User: How does an antibody grip a patch of strands and loops where aromatic rings and aliphatic side chains lie among charges of both signs? The target is Gar1, an H/ACA RNA-protein complex protein from a Candidatus Bathyarchaeota archaeon.

Target sequence: MRRIGRVLHMSPSEKAVIKTSRPLRIGENVFDENKKFVGKVFDVFGPVRTPYVEVDVKNRRASDLIGKMLYQLPSKRKKRSKKRK

Starting Fv, heavy chain (HC) and light chain (LC): VH: DVQLQESGPSLVKPSQTLSLTCSVTGDDFARRDWSWIRKFPGNRLEYMGYVSPSGKASYNPSLKSRISITRDTSKNQYYLDLNSVTTEDTATYYCANNRLAYWGQGTLVTVSA VL: DIVLTQSPATLSVTPGNSVSLSCRASQSIREFLHWYQQKSHESPRLLIKFASILESGIPSRFSGSGSGTDFTLSINSVETEDFGMYFCQQSYSSPVTFGGGTKLEIK

Predicted structure:
Amino acid sequence: MRRIGRVLHMSPSEKAVIKTSRPLRIGENVFDENKKFVGKVFDVFGPVRTPYVEVDVKNRRASDLIGKMLYQLPSKRKKRSKKRK
Amino acid sequence: DVQLQESGPSLVKPSQTLSLTCSVTGDDFARRDWSWIRKFPGNRLEYMGYVSPSGKASYNPSLKSRISITRDTSKNQYYLDLNSVTTEDTATYYCANNRLAYWGQGTLVTVSA
Amino acid sequence: DIVLTQSPATLSVTPGNSVSLSCRASQSIREFLHWYQQKSHESPRLLIKFASILESGIPSRFSGSGSGTDFTLSINSVETEDFGMYFCQQSYSSPVTFGGGTKLEIK
């Protein structure tokens, strides 16, 4: 797993907010240190180089994650699944 | 372009429920949080709350138990209900997106006997 | 609640001159401070997001600076269309709060 950043605070919309330089896409899965699913990237905003990321946290409150490190799974090698026709 | 428009009555009597609708176009309505804000006479702004894609809402504690924010994704609309209003609820009501970058025109609601 | 204190309450300026508007937060909000303009009978218009990022379509004479508790909106060479109310808003913690506003008026 790759570190993406510690949760800085809970946003007013109750999302976990992280500042990161890692590339993240909206809808990407986010995990805790035990490889357990935390939630999905909800939005990416702020500075282009080190954006803020909101994570829509599932089954727990974002405030419970403040100070905890969150992770992404490493990109798998792309399958060569080009349309053959 | 995202567009939001408030609609509803401009006059509500004390003790009644203030009910407003926000119609949204030009965005992925189902995926976003949507907010209500009001501006009192004298230029004081108050964030009222939001509703999430799941239909869960969160409210300013100043309004707890009186406020309900709901949505109808099939209509691209979300709603404000404010119960038991008093003249102190007289304000211009705005709907807005999550980041408060896009606002409706605002609708003045007067609470008067 | 996080209190945002704006100063001055009113600022009179001759067009062409530059001004700075202050917003002070009651606790650190990092860079989660946004600036709005509101003219009479209009809805608020976002000018600056996250303390210093100019919103798309906003003239470059507007700029923002600060972090933590002290924030500044600067208008270089004020134009006649700039007169109106200016509000700061924090998105750091619930509930979202706004400053009391600064009225920018013609001298």
């Amino acid at each position: 797993m790759r570190r993406i950043g510690r949760v800085l605070h809970m946003s007013p919309s109750e999302k976990a907010v992280i500042k990161t330089s890692r590339p993240l896409r909206i809808g990407e899965n986010v995990f805790d240190e035990n490889k357990k699913f935390v939630g999905k990237v909800f939005d990416v905003f702020g500075p282009v180089r080190t954006p803020y990321v909101e994570v829509d946290v599932k089954n727990r409150r974002a405030s419970d994650l403040i100070g905890k490190m969150l992770y992404q799974l490493p990109s798998k090698r792309k399958k060569r699944s080009k349309k053959r026709k | 372009d995202v567009q939001l428009q408030e609609s509803g009555p401009s006059l509500v009597k004390p003790s009644q429920t203030l009910s407003l609708t926000c119609s949204v176009t030009g965005d992925d309505f189902a995926r976003r949080d949507w907010s209500w804000i009001r501006k009192f006479p004298g230029n004081r702004l108050e964030y009222m709350g939001y509703v999430s894609p799941s239909g869960k809402a969160s409210y300013n504690p100043s309004l707890k138990s009186r406020i309900s924010i709901t949505r109808d994704t099939s209509k691209n609309q979300y709603y404000l209900d404010l119960n038991s209003v008093t003249t102190e609820d007289t304000a211009t009501y705005y709907c807005a997106n999550n980041r408060l970058a896009y606002w409706g025109q605002g609708t003045l609601v007067t609470v008067s006997a | 609640d996080i209190v945002l204190t704006q100063s001055p309450a009113t600022l009179s300026v001759t067009p062409g001159n530059s001004v700075s508007l202050s917003c002070r937060a009651s606790q650190s909000i990092r860079e989660f401070l946004h600036w709005y303009q509101q003219k009479s009978h209009e809805s608020p218009r976002l000018l600056i997001k996250f303390a210093s990022i100019l919103e798309s379509g906003i003239p470059s004479r507007f700029s923002g600076s600060g972090s933590g508790t002290d924030f500044t909106l600067s208008i270089n060479s004020v134009e006649t269309e700039d007169f109106g109310m200016y509000f700061c808003q924090q998105s750091y913690s619930s509930p979202v709060t706004f400053g009391g506003g600064t009225k920018l008026e013609i001298k």

Reply: Covering nonpolar surface releases ordered water, but covering a charge costs hydration unless a partner compensates. All structures and binding effects here are computed, and none is measured. Numbering runs sequentially along each chain, with no antibody scheme, and residues without an HC or LC label belong to Gar1. Each step is compared with the reference, the best design so far.

User: What does swapping HC Arg99 to Tyr do?

Reply: Predicted affinity is lower. In CDR-H3, arginine forms salt bridges with Asp43 and Glu54 and rests against Phe45, all on Gar1's strands. Tyrosine hydrogen-bonds to both acids, but a neutral phenol probably compensates their charge poorly. The Phe45 contact goes, as does HC Asp33's contact with Phe42.

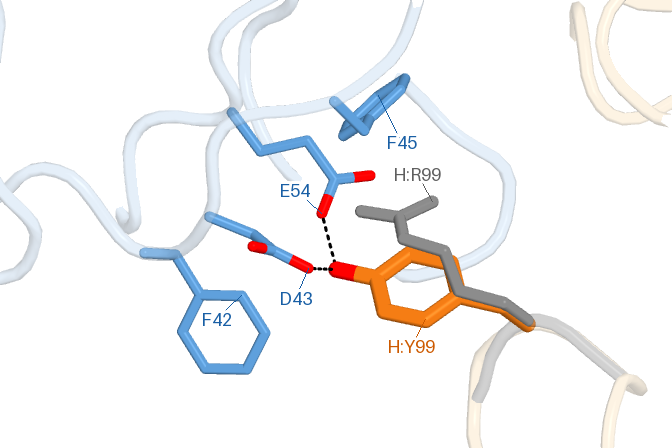
HC Arg99 to Tyr beside Phe42, Asp43, Phe45 and Glu54, with the old side chain gray, the new one orange and target residues blue. In every panel, a dashed line is a polar contact in that particular model; the description keeps to bonds found in a majority of the models.

User: And HC Asn98 to Ser?

Reply: The swap is predicted to be tolerated, with no gain. This CDR-H3 asparagine only grazes Ser13 and Glu54, and serine makes no lasting contact, so there seems little to lose.

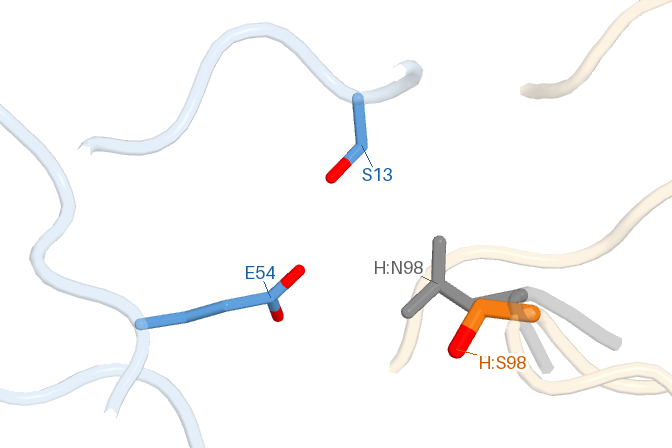
HC Asn98 to Ser, with Ser13 and Glu54.

User: What about HC Ser58 to Arg, HC Arg99 to Asn, LC Tyr92 to Thr and LC Ser93 to Arg together?

Reply: Predicted affinity is much lower. In the reference, HC Ser58 in CDR-H2 hydrogen-bonds to Glu14, and HC Arg99 pairs with the acids. In CDR-L3, LC Tyr92 lies against His9 and makes a backbone hydrogen bond to it, while LC Ser93 skims Met10 and Pro12. The variant cannot be placed reliably, so its contacts are unknown and no single swap takes the blame.

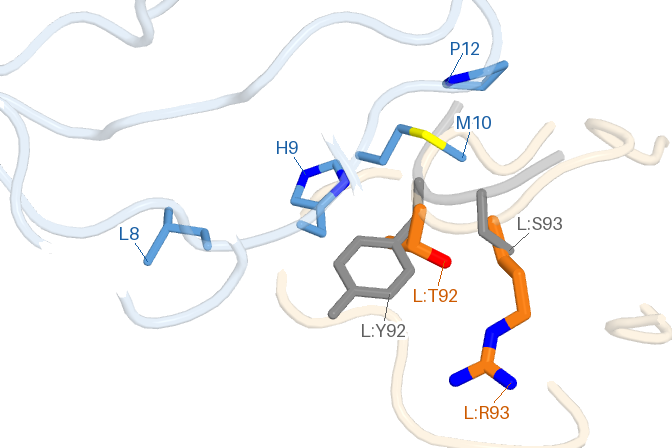
LC Tyr92 to Thr and LC Ser93 to Arg, laid onto the earlier design's pose, with Leu8, His9, Met10 and Pro12.

User: How does LC Ser94 to Asn fare?

Reply: Predicted affinity is about the same. The longer side chain settles against Pro12, a loop residue that serine only brushes from CDR-L3. A polar amide may gain little from a nonpolar ring.

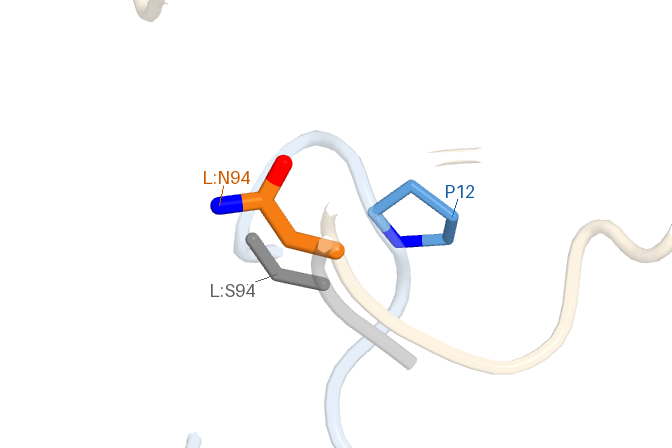
LC Ser94 to Asn, with Pro12.

User: What happens with HC Arg99 to Gly?

Reply: This is predicted to be damaging. Without a side chain, the position loses Asp43, Glu54 and Phe45. The salt bridge from LC Glu31 to Lys19 also disappears, suggesting that the disturbance spreads across the interface.

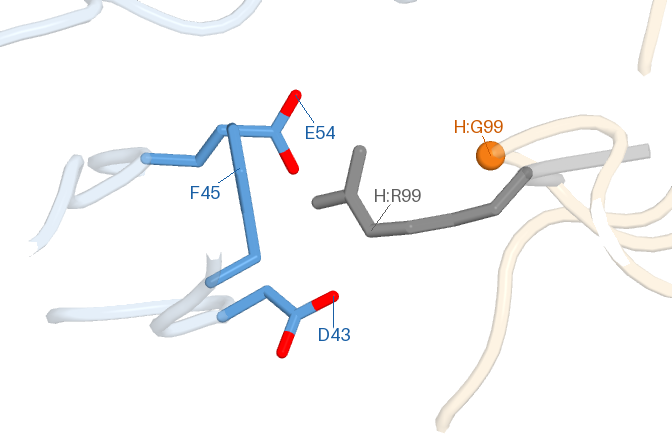
HC Arg99 to Gly, with Asp43, Phe45 and Glu54.

User: Suppose we combine HC Asp33 to Pro, HC Arg99 to Lys, LC Tyr92 to Phe and LC Ser93 to Asp?

Reply: The combination has lower predicted affinity. HC Asp33 in CDR-H1 ordinarily forms a salt bridge with Lys15 and touches Phe42, and the other swaps alter residues facing the acids and the His9 to Pro12 stretch. No dependable binding geometry emerges. Lysine keeps the positive charge, but this step cannot tell us whether it can replace arginine.

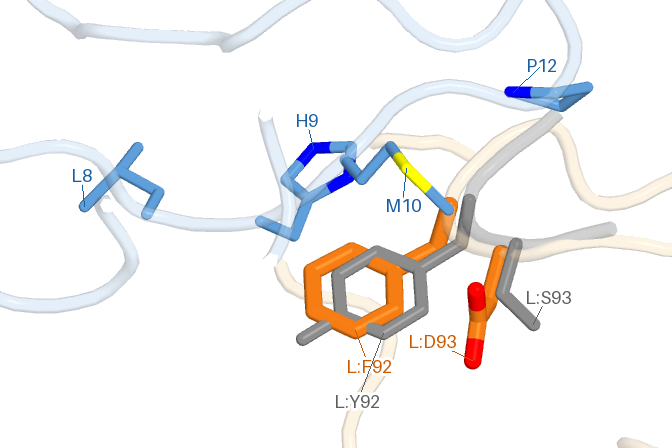
LC Tyr92 to Phe and LC Ser93 to Asp, with Leu8, His9, Met10 and Pro12.

User: And LC Arg30 to Ile?

Reply: Predicted affinity holds about steady. Arginine in CDR-L1 leans on Leu8, whereas the shorter, branched isoleucine finds no consistent partner. Neither that contact nor the charge appears essential.

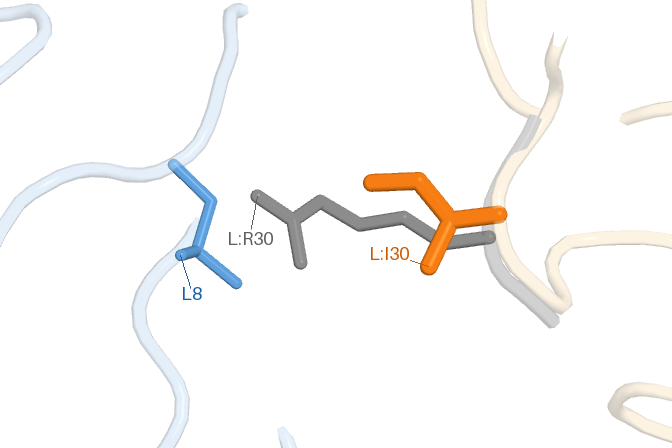
LC Arg30 to Ile, with Leu8.

User: What does HC Asp33 to Trp give?

Reply: Predicted affinity is lower. The swap removes the carboxylate that pairs with Lys15 and introduces a large indole where aspartate meets Phe42. Crowding is plausible, but the variant's placement is too uncertain to establish a cause.

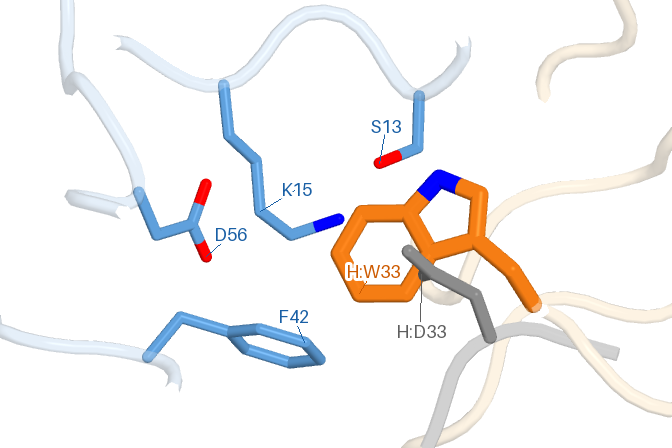
HC Asp33 to Trp, with Ser13, Lys15, Phe42 and Asp56.

User: How about HC Arg31 to Lys?

Reply: Lysine is predicted to be tolerated, leaving the reference in place. Arginine in CDR-H1 hydrogen-bonds to the backbone of Phe42, while lysine makes only glancing contact with that residue. Water may replace the bond at little cost.

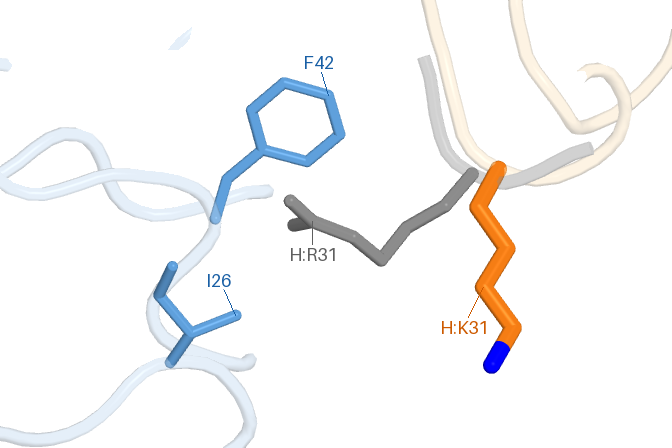
HC Arg31 to Lys, with Ile26 and Phe42.

User: And HC Tyr50 to Ser?

Reply: There is little change in predicted affinity. The CDR-H2 tyrosine covers Ser13 and hydrogen-bonds to its backbone, and serine does neither. HC Ser58 switches its hydrogen bond from Glu14 to the backbone of Pro12, hinting that this loop can be held in several ways.

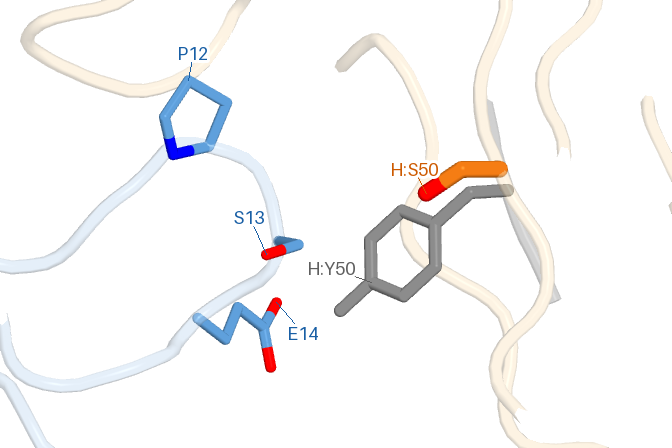
HC Tyr50 to Ser, with Pro12, Ser13 and Glu14.

User: What about HC Tyr50 to Asn?

Reply: This swap is predicted to be tolerated, again without benefit. Asparagine only just reaches Pro12 and Ser13, while HC Lys56 gains a salt bridge with Glu14. Both replacements suggest that the ring is dispensable when neighbors can adjust.

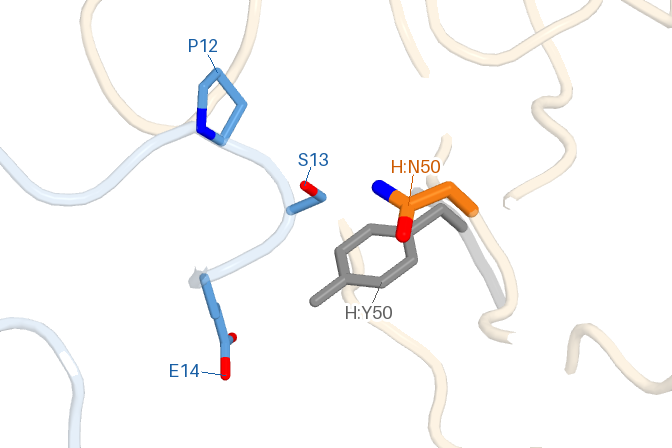
HC Tyr50 to Asn, with Pro12, Ser13 and Glu14.

User: What does HC Arg99 to Asn do alone?

Reply: It is predicted to be damaging. Short, neutral asparagine gives up both salt bridges and scarcely reaches Asp43. LC Phe32 picks up Phe45, but HC Ser58 loses its bond to Glu14 and LC Glu31 its bridge to Lys19. Tyrosine, glycine and asparagine all point to a need for positive charge within reach of the acids.

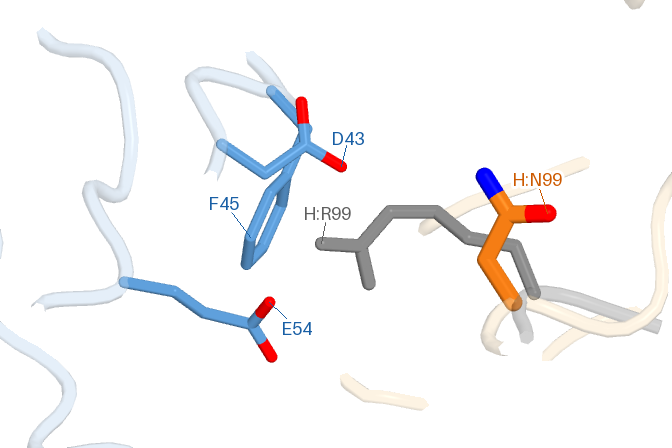
HC Arg99 to Asn, with Asp43, Phe45 and Glu54.

User: And LC Phe50 to Asn?

Reply: Predicted affinity is higher, and this variant becomes the reference. Phenylalanine in CDR-L2 lies against Phe45 and Gly46, whereas asparagine only brushes them and Tyr52. LC Phe32 in CDR-L1 gains contact with Phe45, although HC Ser58 loses its bond to Glu14. Removing one ring may let the other seat better, this time with HC Arg99 intact.

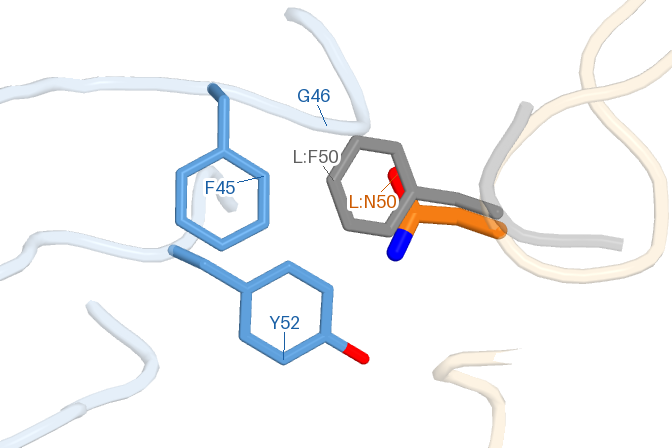
LC Phe50 to Asn, with Phe45, Gly46 and Tyr52.

User: From there, what about LC Arg30 to Met, LC Ile53 to Leu, LC Tyr92 to Phe and LC Ser94 to Ala?

Reply: The set is predicted to be advantageous, and all of it joins LC Asn50 in the reference. The partners stay the same: LC Met30 meets Leu8, LC Leu53 in CDR-L2 covers the loop at Gly46 and Pro47, and LC Ala94 touches Pro12. LC Phe92 keeps both the packing and the backbone hydrogen bond with His9, neither of which needs a hydroxyl. Shedding polar groups may make these surfaces cheaper to bury, but the contacts do not explain the gain or single out a swap.

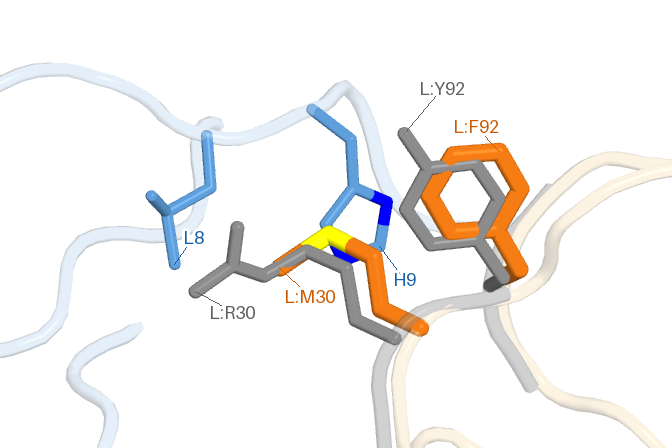
LC Tyr92 to Phe and LC Arg30 to Met, with Leu8 and His9.

User: What happens with HC Asp33 to Ile?

Reply: Predicted affinity is higher, so the swap is carried forward. Isoleucine keeps the Phe42 contact and gives up the salt bridge with Lys15. A nonpolar side chain probably suits that ring better than a carboxylate that must shed water. Tryptophan's lower predicted affinity, though on an earlier reference, suggests that size and shape matter too.

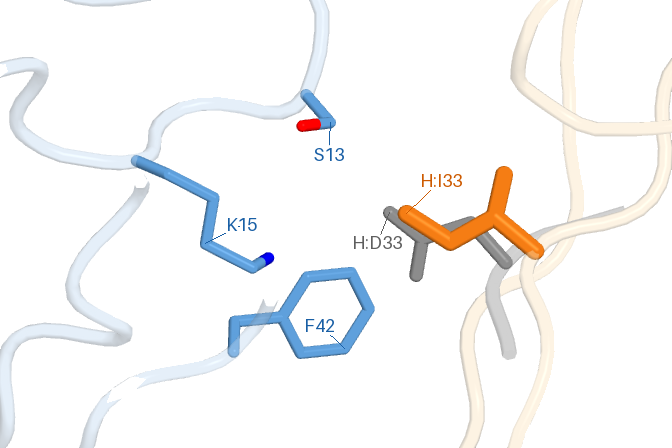
HC Asp33 to Ile, with Ser13, Lys15 and Phe42.

User: Which design comes out best overall?

Reply: The one carrying HC Ile33 with LC Met30, Asn50, Leu53, Phe92 and Ala94. Its predicted affinity is much higher than the starting design's, and its interface is modelled with confidence.

Final sequences: VH: DVQLQESGPSLVKPSQTLSLTCSVTGDDFARRIWSWIRKFPGNRLEYMGYVSPSGKASYNPSLKSRISITRDTSKNQYYLDLNSVTTEDTATYYCANNRLAYWGQGTLVTVSA VL: DIVLTQSPATLSVTPGNSVSLSCRASQSIMEFLHWYQQKSHESPRLLIKNASLLESGIPSRFSGSGSGTDFTLSINSVETEDFGMYFCQQSFSAPVTFGGGTKLEIK

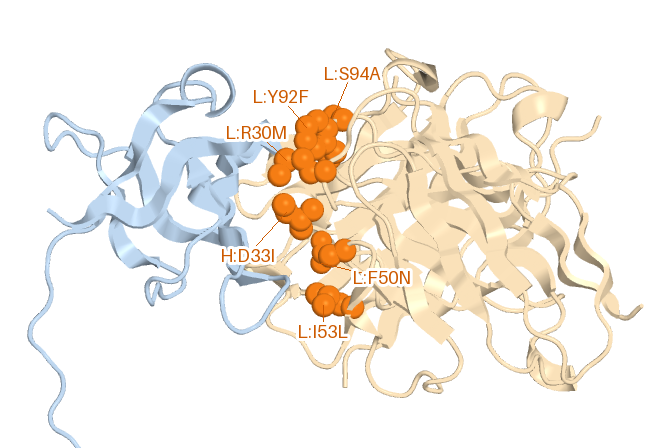
The whole final complex, with Gar1 pale blue, the binder pale orange and side chains that differ from the start as orange spheres.

User: So what does this target want from a binder?

Reply: The predictions favor a charged anchor surrounded by mostly nonpolar contacts. HC Arg99 supplies the anchor, pairing with Asp43 and Glu54 while lying against Phe45. Phe42 is best met by a moderately sized aliphatic residue at HC 33, with HC Pro53 alongside.

On the light chain, the favored design has the LC Phe32 ring against His9, Phe45 and Tyr52, a smaller polar residue at LC 50, and LC Glu31 hydrogen-bonded to Tyr52. LC Phe92 holds His9, while LC Met30, Leu53, Ala94 and Val96 cover Leu8 and the proline-containing loops, though their individual contributions are untested. HC 31, 50 and 98 and LC 30 and 94 accept substitutions with little predicted effect.

The predictions argue against neutral replacements for HC Arg99, tryptophan at HC 33, and preserving a salt bridge or aromatic contact simply because it is there.